# Mutations in a minibinder against a DUF2949 domain-containing protein

The target was a DUF2949 domain-containing protein from Cyanobacteriota.

Target sequence: MEFNSISTEFSQFLQQEIALSRDDLAVALNNRQSPGDPIPMLLWQYGLISRSQLQRIWDWLDAQIQFQFP

Starting binder: SDELKAALGGDSLMMRLQVLFWRIAQRIKDPEMVMPLSRVAWENLGKSKEELIEAVLKAARKYVTDPEDFETFRRKLELIVNN

Predicted structure:
Amino acid sequence: MEFNSISTEFSQFLQQEIALSRDDLAVALNNRQSPGDPIPMLLWQYGLISRSQLQRIWDWLDAQIQFQFP
Amino acid sequence: SDELKAALGGDSLMMRLQVLFWRIAQRIKDPEMVMPLSRVAWENLGKSKEELIEAVLKAARKYVTDPEDFETFRRKLELIVNN
Repeated sequence: MEFNSISTEFSQFLQQEIALSRDDLAVALNNRQSPGDPIPMLLWQYGLISRSQLQRIWDWLDAQIQFQFP
Repeated sequence: SDELKAALGGDSLMMRLQVLFWRIAQRIKDPEMVMPLSRVAWENLGKSKEELIEAVLKAARKYVTDPEDFETFRRKLELIVNN
């Protein structure tokens, strides 16, 4: 049942390539004001990633979506 | 865990919209717009396509002031929502 491989790969990307811990991700999720809040912006706003890491995350997301639906 | 998966497994439409919002935010050098637009899109996902587009465009007006940028954004938004 592969519904959304992007979300699975996204979590792996964040932990493996960006080196975010599960606790760091939990901080962002626990302080979300809306379910629609973009995780990368929360991570950046809470100081868990740098501006360059924010760019890398959005570049990665962009590449996945364009590949899936050019 | 399961909470993390749910938070990261958002609607494909919502993920595509967030990427669009990041792209326009980069172009106008205003990353602060990404969060408000994302919230408006989320609040309107259950509405008609036309209502979703209108709500996002209304919210975008105060950030995207250049007419050519706004028209480009409108066209891309419509393509994403109507696909």

All structures and binding outcomes below were computed, not measured.

## 1. Positions 19 and 23

For valine 19 to asparagine with arginine 23 to asparagine, the predicted binding verdict was strongly unfavorable against the starting design, the first template. In binder helix 1, Val19 had packed against target Trp58, Asp62 and Ile65, while Arg23 formed a salt bridge with that aspartate. In a shifted pose, Asn19 hydrogen-bonded to target Asp62 but left Trp58, and Asn23 had no stable partner. The new bond apparently could not replace nonpolar packing and charge pairing.

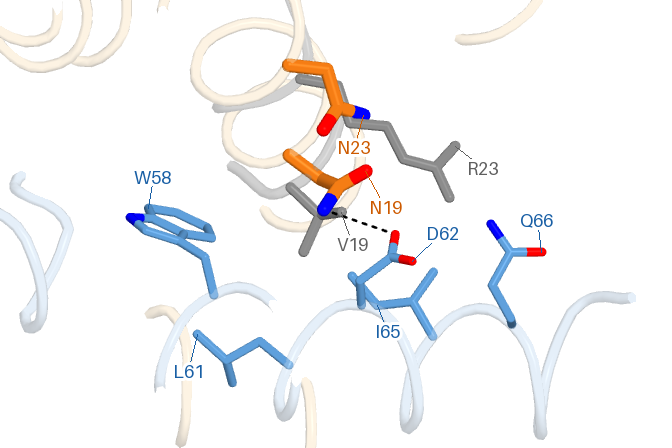
Valine 19 and arginine 23 to asparagine, with old side chains gray, new ones orange, and target Trp58, Asp62 and Ile65 blue. Dashes in these pictures mark polar contacts in a single prediction; the text goes by what most predictions agree on, which may be fewer bonds.

## 2. Positions 4 and 18

Leucine 4 to glutamate with glutamine 18 to histidine produced tighter predicted binding, and this mutant became the template. Loop residue Leu4 had only grazed the target, and Glu4 made no lasting contact. His18, in helix 1, retained glutamine's hydrogen bond to the target's Gly36 backbone and its packing on Pro38 and Trp58. The gain may instead reflect a shifted pose, which brought binder Asp11 against target Ile65 and binder Ile80 against target Phe69.

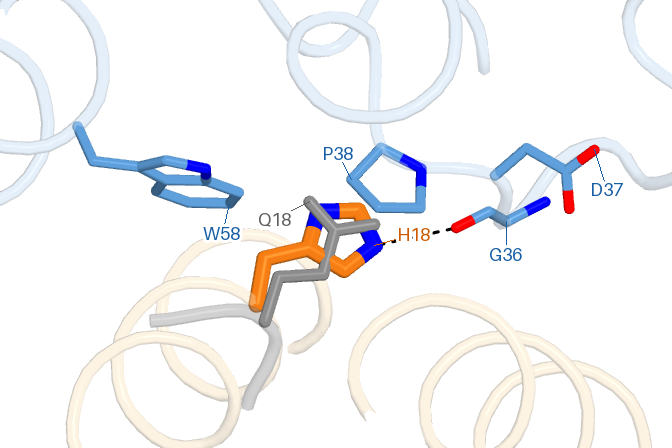
Glutamine 18 to histidine beside target Gly36, Pro38 and Trp58.

## 3. Positions 26 and 39

Under glutamine 26 to tyrosine and arginine 39 to glutamate, predicted affinity fell sharply. Gln26, in helix 1, had hydrogen-bonded to target Gln55. Arg39, in helix 2, had hydrogen-bonded to target Gln33 and paired with Asp37, which a glutamate would probably repel. The mutant could not be placed reliably on the target.

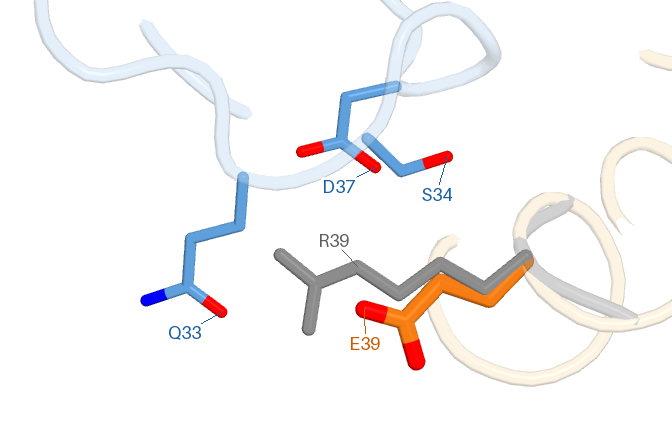
Arginine 39 to glutamate, overlaid on the earlier pose, near target Gln33 and Asp37.

## 4. Positions 18, 30 and 42

For histidine 18 to glutamine, aspartate 30 to glycine and tryptophan 42 to tyrosine, the predicted verdict was neutral, so the template stood. Gln18 made the same contacts as histidine, and loop position 30 stayed uninvolved. Tyr42, in helix 2, covered target Pro35 and Gly36 as tryptophan had, suggesting that a smaller ring sufficed. The pose shifted, releasing the contacts of binder Asp11 and Ile80 at no evident cost.

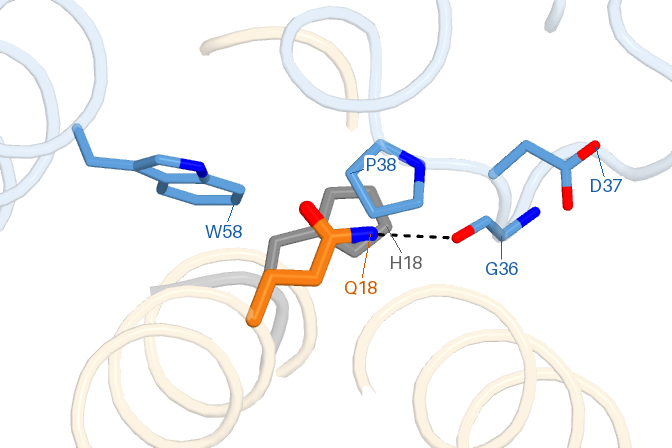
Histidine 18 to glutamine beside target Gly36, Pro38 and Trp58.

## 5. Positions 9, 39 and 83

Glycine 9 to alanine, arginine 39 to methionine and asparagine 83 to serine gave much looser predicted binding. Loop positions 9 and 83 had offered little or no contact. Methionine, long but uncharged, kept none of arginine's interactions with target Gln33 and Asp37, plausibly the main loss. The pose also moved, separating binder Trp22 from target Arg51.

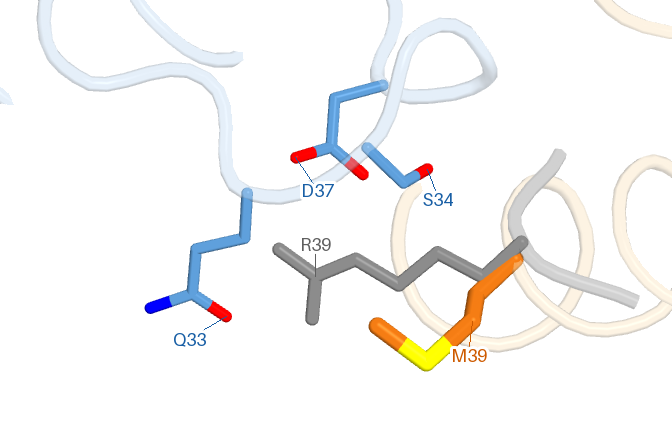
Arginine 39 to methionine near target Gln33 and Asp37.

## 6. Position 76

Under lysine 76 to valine alone, predicted affinity rose, and the mutation was carried forward. Lys76, in helix 4, had no persistent partner, whereas valine packed against Phe67, Phe69 and Pro70 at the target's C-terminus. These nonpolar rings presumably suited a hydrophobic neighbor better than a charged one. Binder Arg16 also gained a hydrogen bond to the target's Gln66 backbone.

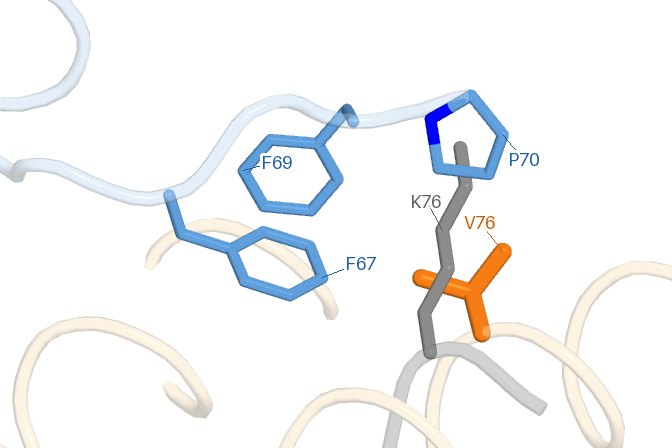
Lysine 76 to valine with target Phe67, Phe69 and Pro70.

## 7. Positions 5, 8 and 76

For lysine 5 to arginine, leucine 8 to isoleucine and valine 76 to tryptophan, the predicted verdict was favorable, and all three entered the template. In the binder's N-terminal loop, Leu8 had rested on target Ser7. Ile8 packed against target Phe3, Ser5, Phe10 and Ile39, and its backbone hydrogen-bonded to those of Ser5 and Ser7. Binder Met14, Met15 and Trp42 also gathered on target Phe3, suggesting a small hydrophobic cluster. Arg5 only brushed that ring, while Trp76 kept target Phe69 and Pro70 but lost Phe67.

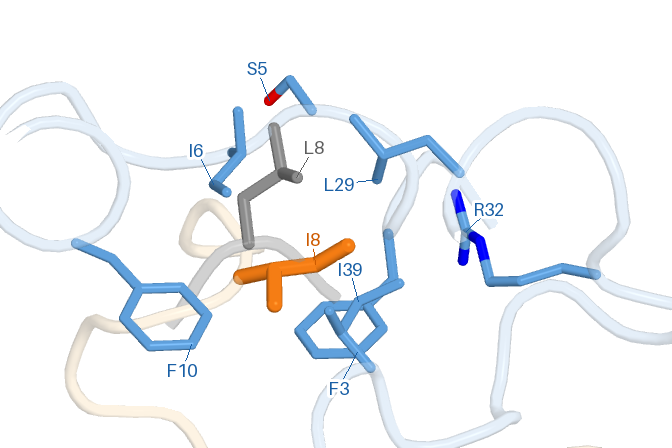
Leucine 8 to isoleucine among target Phe3, Ser5, Phe10 and Ile39.

## 8. Positions 7, 12 and 42

Alanine 7 to leucine, serine 12 to proline and tryptophan 42 to glutamate produced roughly equivalent predicted binding and were not retained. In the loop, Leu7 traded alanine's contact with target Ser7 for a largely nonpolar patch including Phe10, Leu25, Leu29 and Ile39, and Pro12 settled on target Phe3. However, Glu42 lost target Met1 and Phe3, and binder Ile8 lost its backbone pairing. Gains and losses may have cancelled.

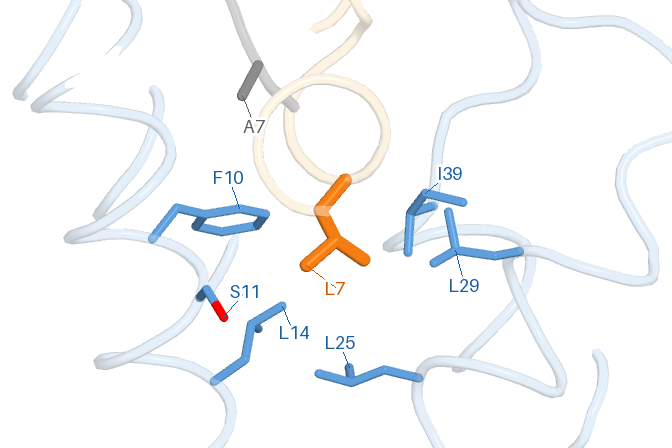
Alanine 7 to leucine, with the old binder overlaid on the new pose, near target Phe10, Leu25, Leu29 and Ile39.

## 9. Positions 15 and 79

Under methionine 15 to leucine and leucine 79 to tyrosine, predicted affinity declined. In helix 1, Leu15 kept target Leu61 but exchanged Phe3 for Ile65. In helix 4, Tyr79 kept target Phe67 but lost Pro70. Binder Ile8 also left target Phe3, so loosening of that cluster may have contributed.

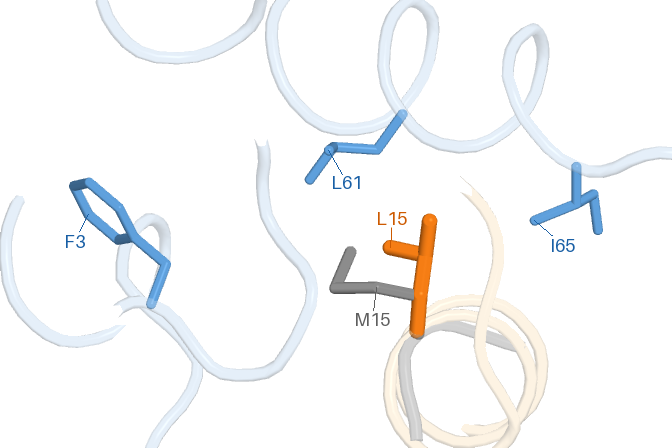
Methionine 15 to leucine with target Phe3, Leu61 and Ile65.

## 10. Positions 10, 22 and 39

For glycine 10 to serine, tryptophan 22 to leucine and arginine 39 to asparagine, the predicted verdict was strongly unfavorable. No dependable binding arrangement emerged. Loop residue Gly10 had been peripheral, but Trp22 in helix 1 had spanned target Met41, Arg51, Leu54, Gln55 and Trp58. Leucine probably could not cover that surface, and asparagine could not supply the salt bridge to target Asp37.

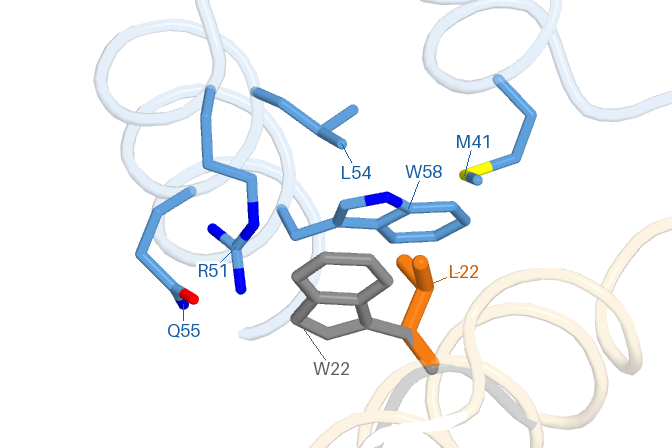
Tryptophan 22 to leucine, overlaid on the earlier pose, among target Met41, Arg51, Leu54, Gln55 and Trp58.

## 11. Positions 19, 34 and 39

Valine 19 to threonine, valine 34 to tryptophan and arginine 39 to isoleucine gave far looser predicted binding. The mutant's position was uncertain, so any explanation is tentative. Threonine introduced a hydroxyl where valine had packed against target Trp58, Leu61, Ile65 and Phe69. Tryptophan may have crowded target Met41, which Val34 had met from helix 2, and isoleucine removed the charge facing target Asp37.

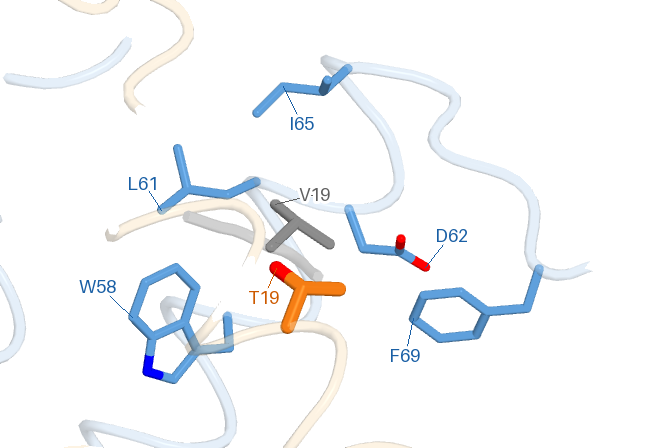
Valine 19 to threonine with target Trp58, Leu61, Asp62, Ile65 and Phe69.

## 12. Positions 11, 23 and 39

Under aspartate 11 to asparagine, arginine 23 to asparagine and arginine 39 to serine, predicted affinity dropped steeply. Loop residue Asp11 had touched target Ile65 and hydrogen-bonded to the Gln66 backbone; Asn11 did neither. The salt bridges to target Asp62 and Asp37 vanished, and a changed pose put Asn23 against target Pro38. Short, neutral side chains seemed poor substitutes for the arginines.

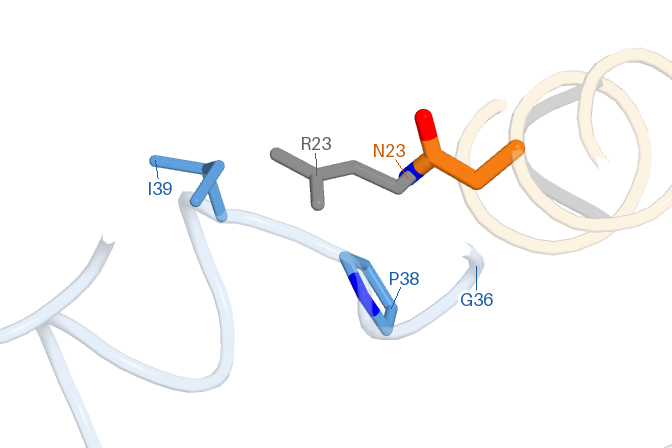
Arginine 23 to asparagine, with the old binder overlaid on the new pose, near target Gly36, Pro38 and Ile39.

## 13. Position 8

For isoleucine 8 to leucine alone, the predicted verdict was unfavorable. Leucine lay along target Ser5, Ile6 and Ser7, losing Phe3, Phe10, Ile39 and the backbone bond to Ser5. Binder Met14, Met15 and His18 also lost target Phe3. Because these side chains are isomers, the result pointed to shape: isoleucine's branch near the backbone probably favored the extended pairing and surrounding cluster.

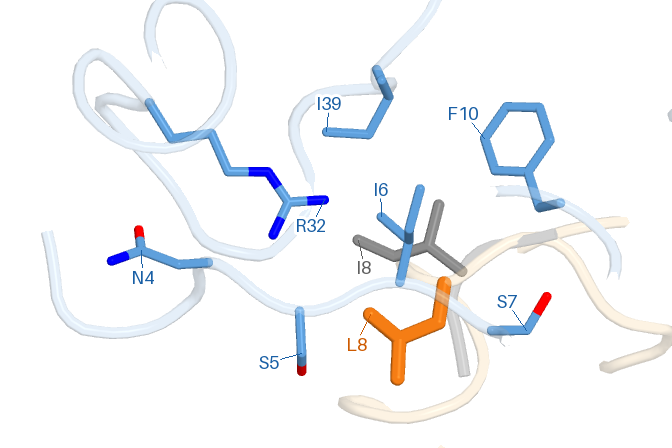
Isoleucine 8 to leucine near target Ser5, Ile6, Ser7, Phe10 and Ile39.

## 14. Positions 8, 23 and 26

Isoleucine 8 to leucine, arginine 23 to tryptophan and glutamine 26 to histidine produced much looser predicted binding. Leu8 retained only target Ser7. Trp23 packed on target Phe69 and Pro70 but forfeited the Asp62 salt bridge, and His26 hydrogen-bonded to target Arg51 instead of Gln55. The decline exceeded that with Leu8 alone, suggesting an added cost from the helix 1 mutations.

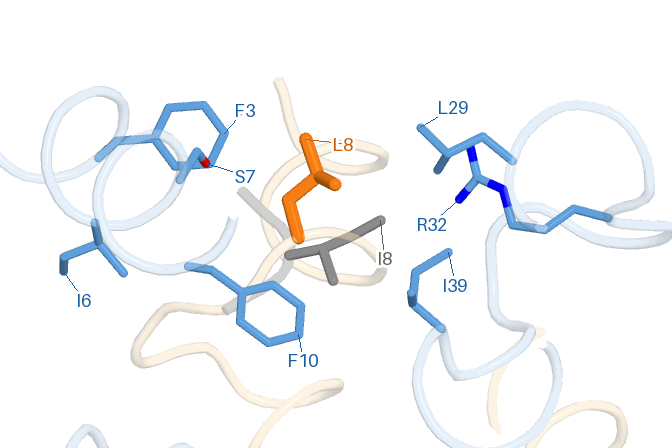
Isoleucine 8 to leucine near target Phe3, Ser7, Phe10 and Ile39.

## 15. Positions 8, 11 and 38

Under isoleucine 8 to glutamine, aspartate 11 to isoleucine and serine 38 to histidine, predicted affinity fell greatly. No credible pose was found. Glutamine probably suited the nonpolar cluster poorly, isoleucine lacked aspartate's hydrogen-bonding side chain, and histidine added bulk in helix 2 where serine had met target Pro38. Their effects could not be separated.

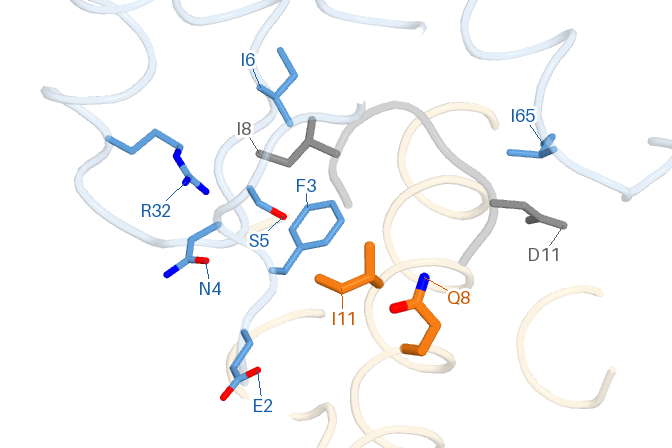
Isoleucine 8 to glutamine and aspartate 11 to isoleucine, overlaid on the earlier pose, near target Phe3, Ser5 and Ile65.

## 16. Positions 11 and 79

For aspartate 11 to serine with leucine 79 to tyrosine, the predicted verdict was unfavorable. Ser11 let go of target Ile65 and Gln66, while Tyr79 matched leucine's contacts with target Phe67 and Pro70. Binder Ile8 lost target Phe3 and Ser5, suggesting a less secure N-terminal loop.

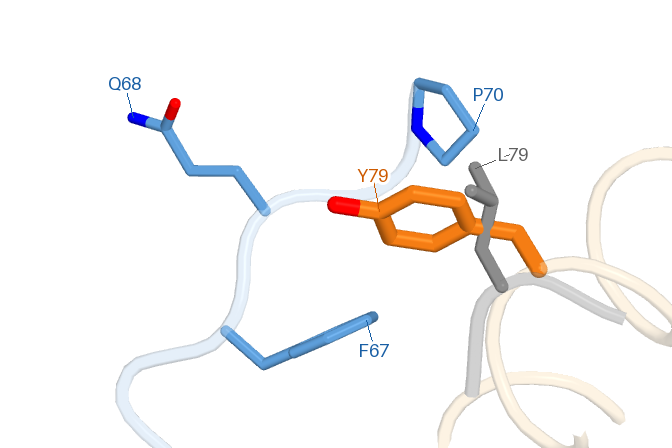
Leucine 79 to tyrosine beside target Phe67 and Pro70.

## 17. Positions 12, 35 and 75

Serine 12 to alanine, methionine 35 to phenylalanine and arginine 75 to alanine gave looser predicted binding. In helix 2, Phe35 kept methionine's packing on target Asp37, Pro38, Met41 and Leu42 and added Gln45. Loop position 12 and helix 4 position 75 had contributed little direct contact. These local changes did not explain the decline, although binder Ile8 again lost target Phe3 and Ser5.

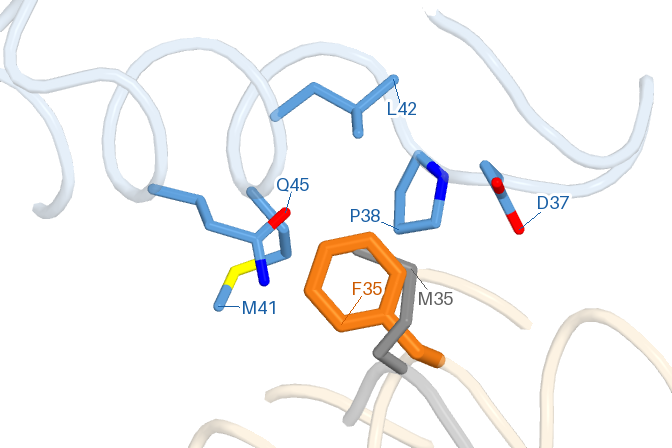
Methionine 35 to phenylalanine among target Asp37, Pro38, Met41, Leu42 and Gln45.

## What the predictions favored

The best design was mutant 7, confidently modelled and predicted to bind far better than the start. It carried Glu4, Arg5, Ile8, His18 and Trp76.

Final binder: SDEERAAIGGDSLMMRLHVLFWRIAQRIKDPEMVMPLSRVAWENLGKSKEELIEAVLKAARKYVTDPEDFETFRRWLELIVNN

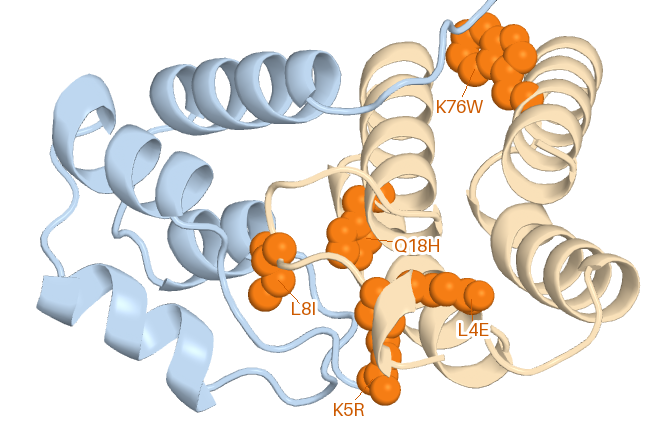
The final complex, with the target pale blue, the binder pale orange and side chains differing from the start as orange spheres.

The clearest preferences, each supported by a single mutation, were for nonpolar packing at the target's two ends: isoleucine over leucine at binder position 8, against target Phe3, Phe10 and Ile39, and a hydrophobic side chain over lysine at 76, against target Phe69 and Pro70.

Evidence elsewhere came from combined mutations. The predictions favored keeping binder Val19 and the broad ring of Trp22 on the target helix bearing Trp58, Met15 beside target Phe3, and hydrogen bonds from binder Asp11 and Gln26 to target Gln66 and Gln55. They also favored Arg23 and Arg39 opposite target Asp62 and Asp37, since every mutant lacking either arginine fared much worse. Positions 18 and 42 appeared more tolerant. The changes to avoid were removing those positive charges, making position 19 polar, shrinking position 22, and loosening the packing of Ile8 without compensating contacts nearby.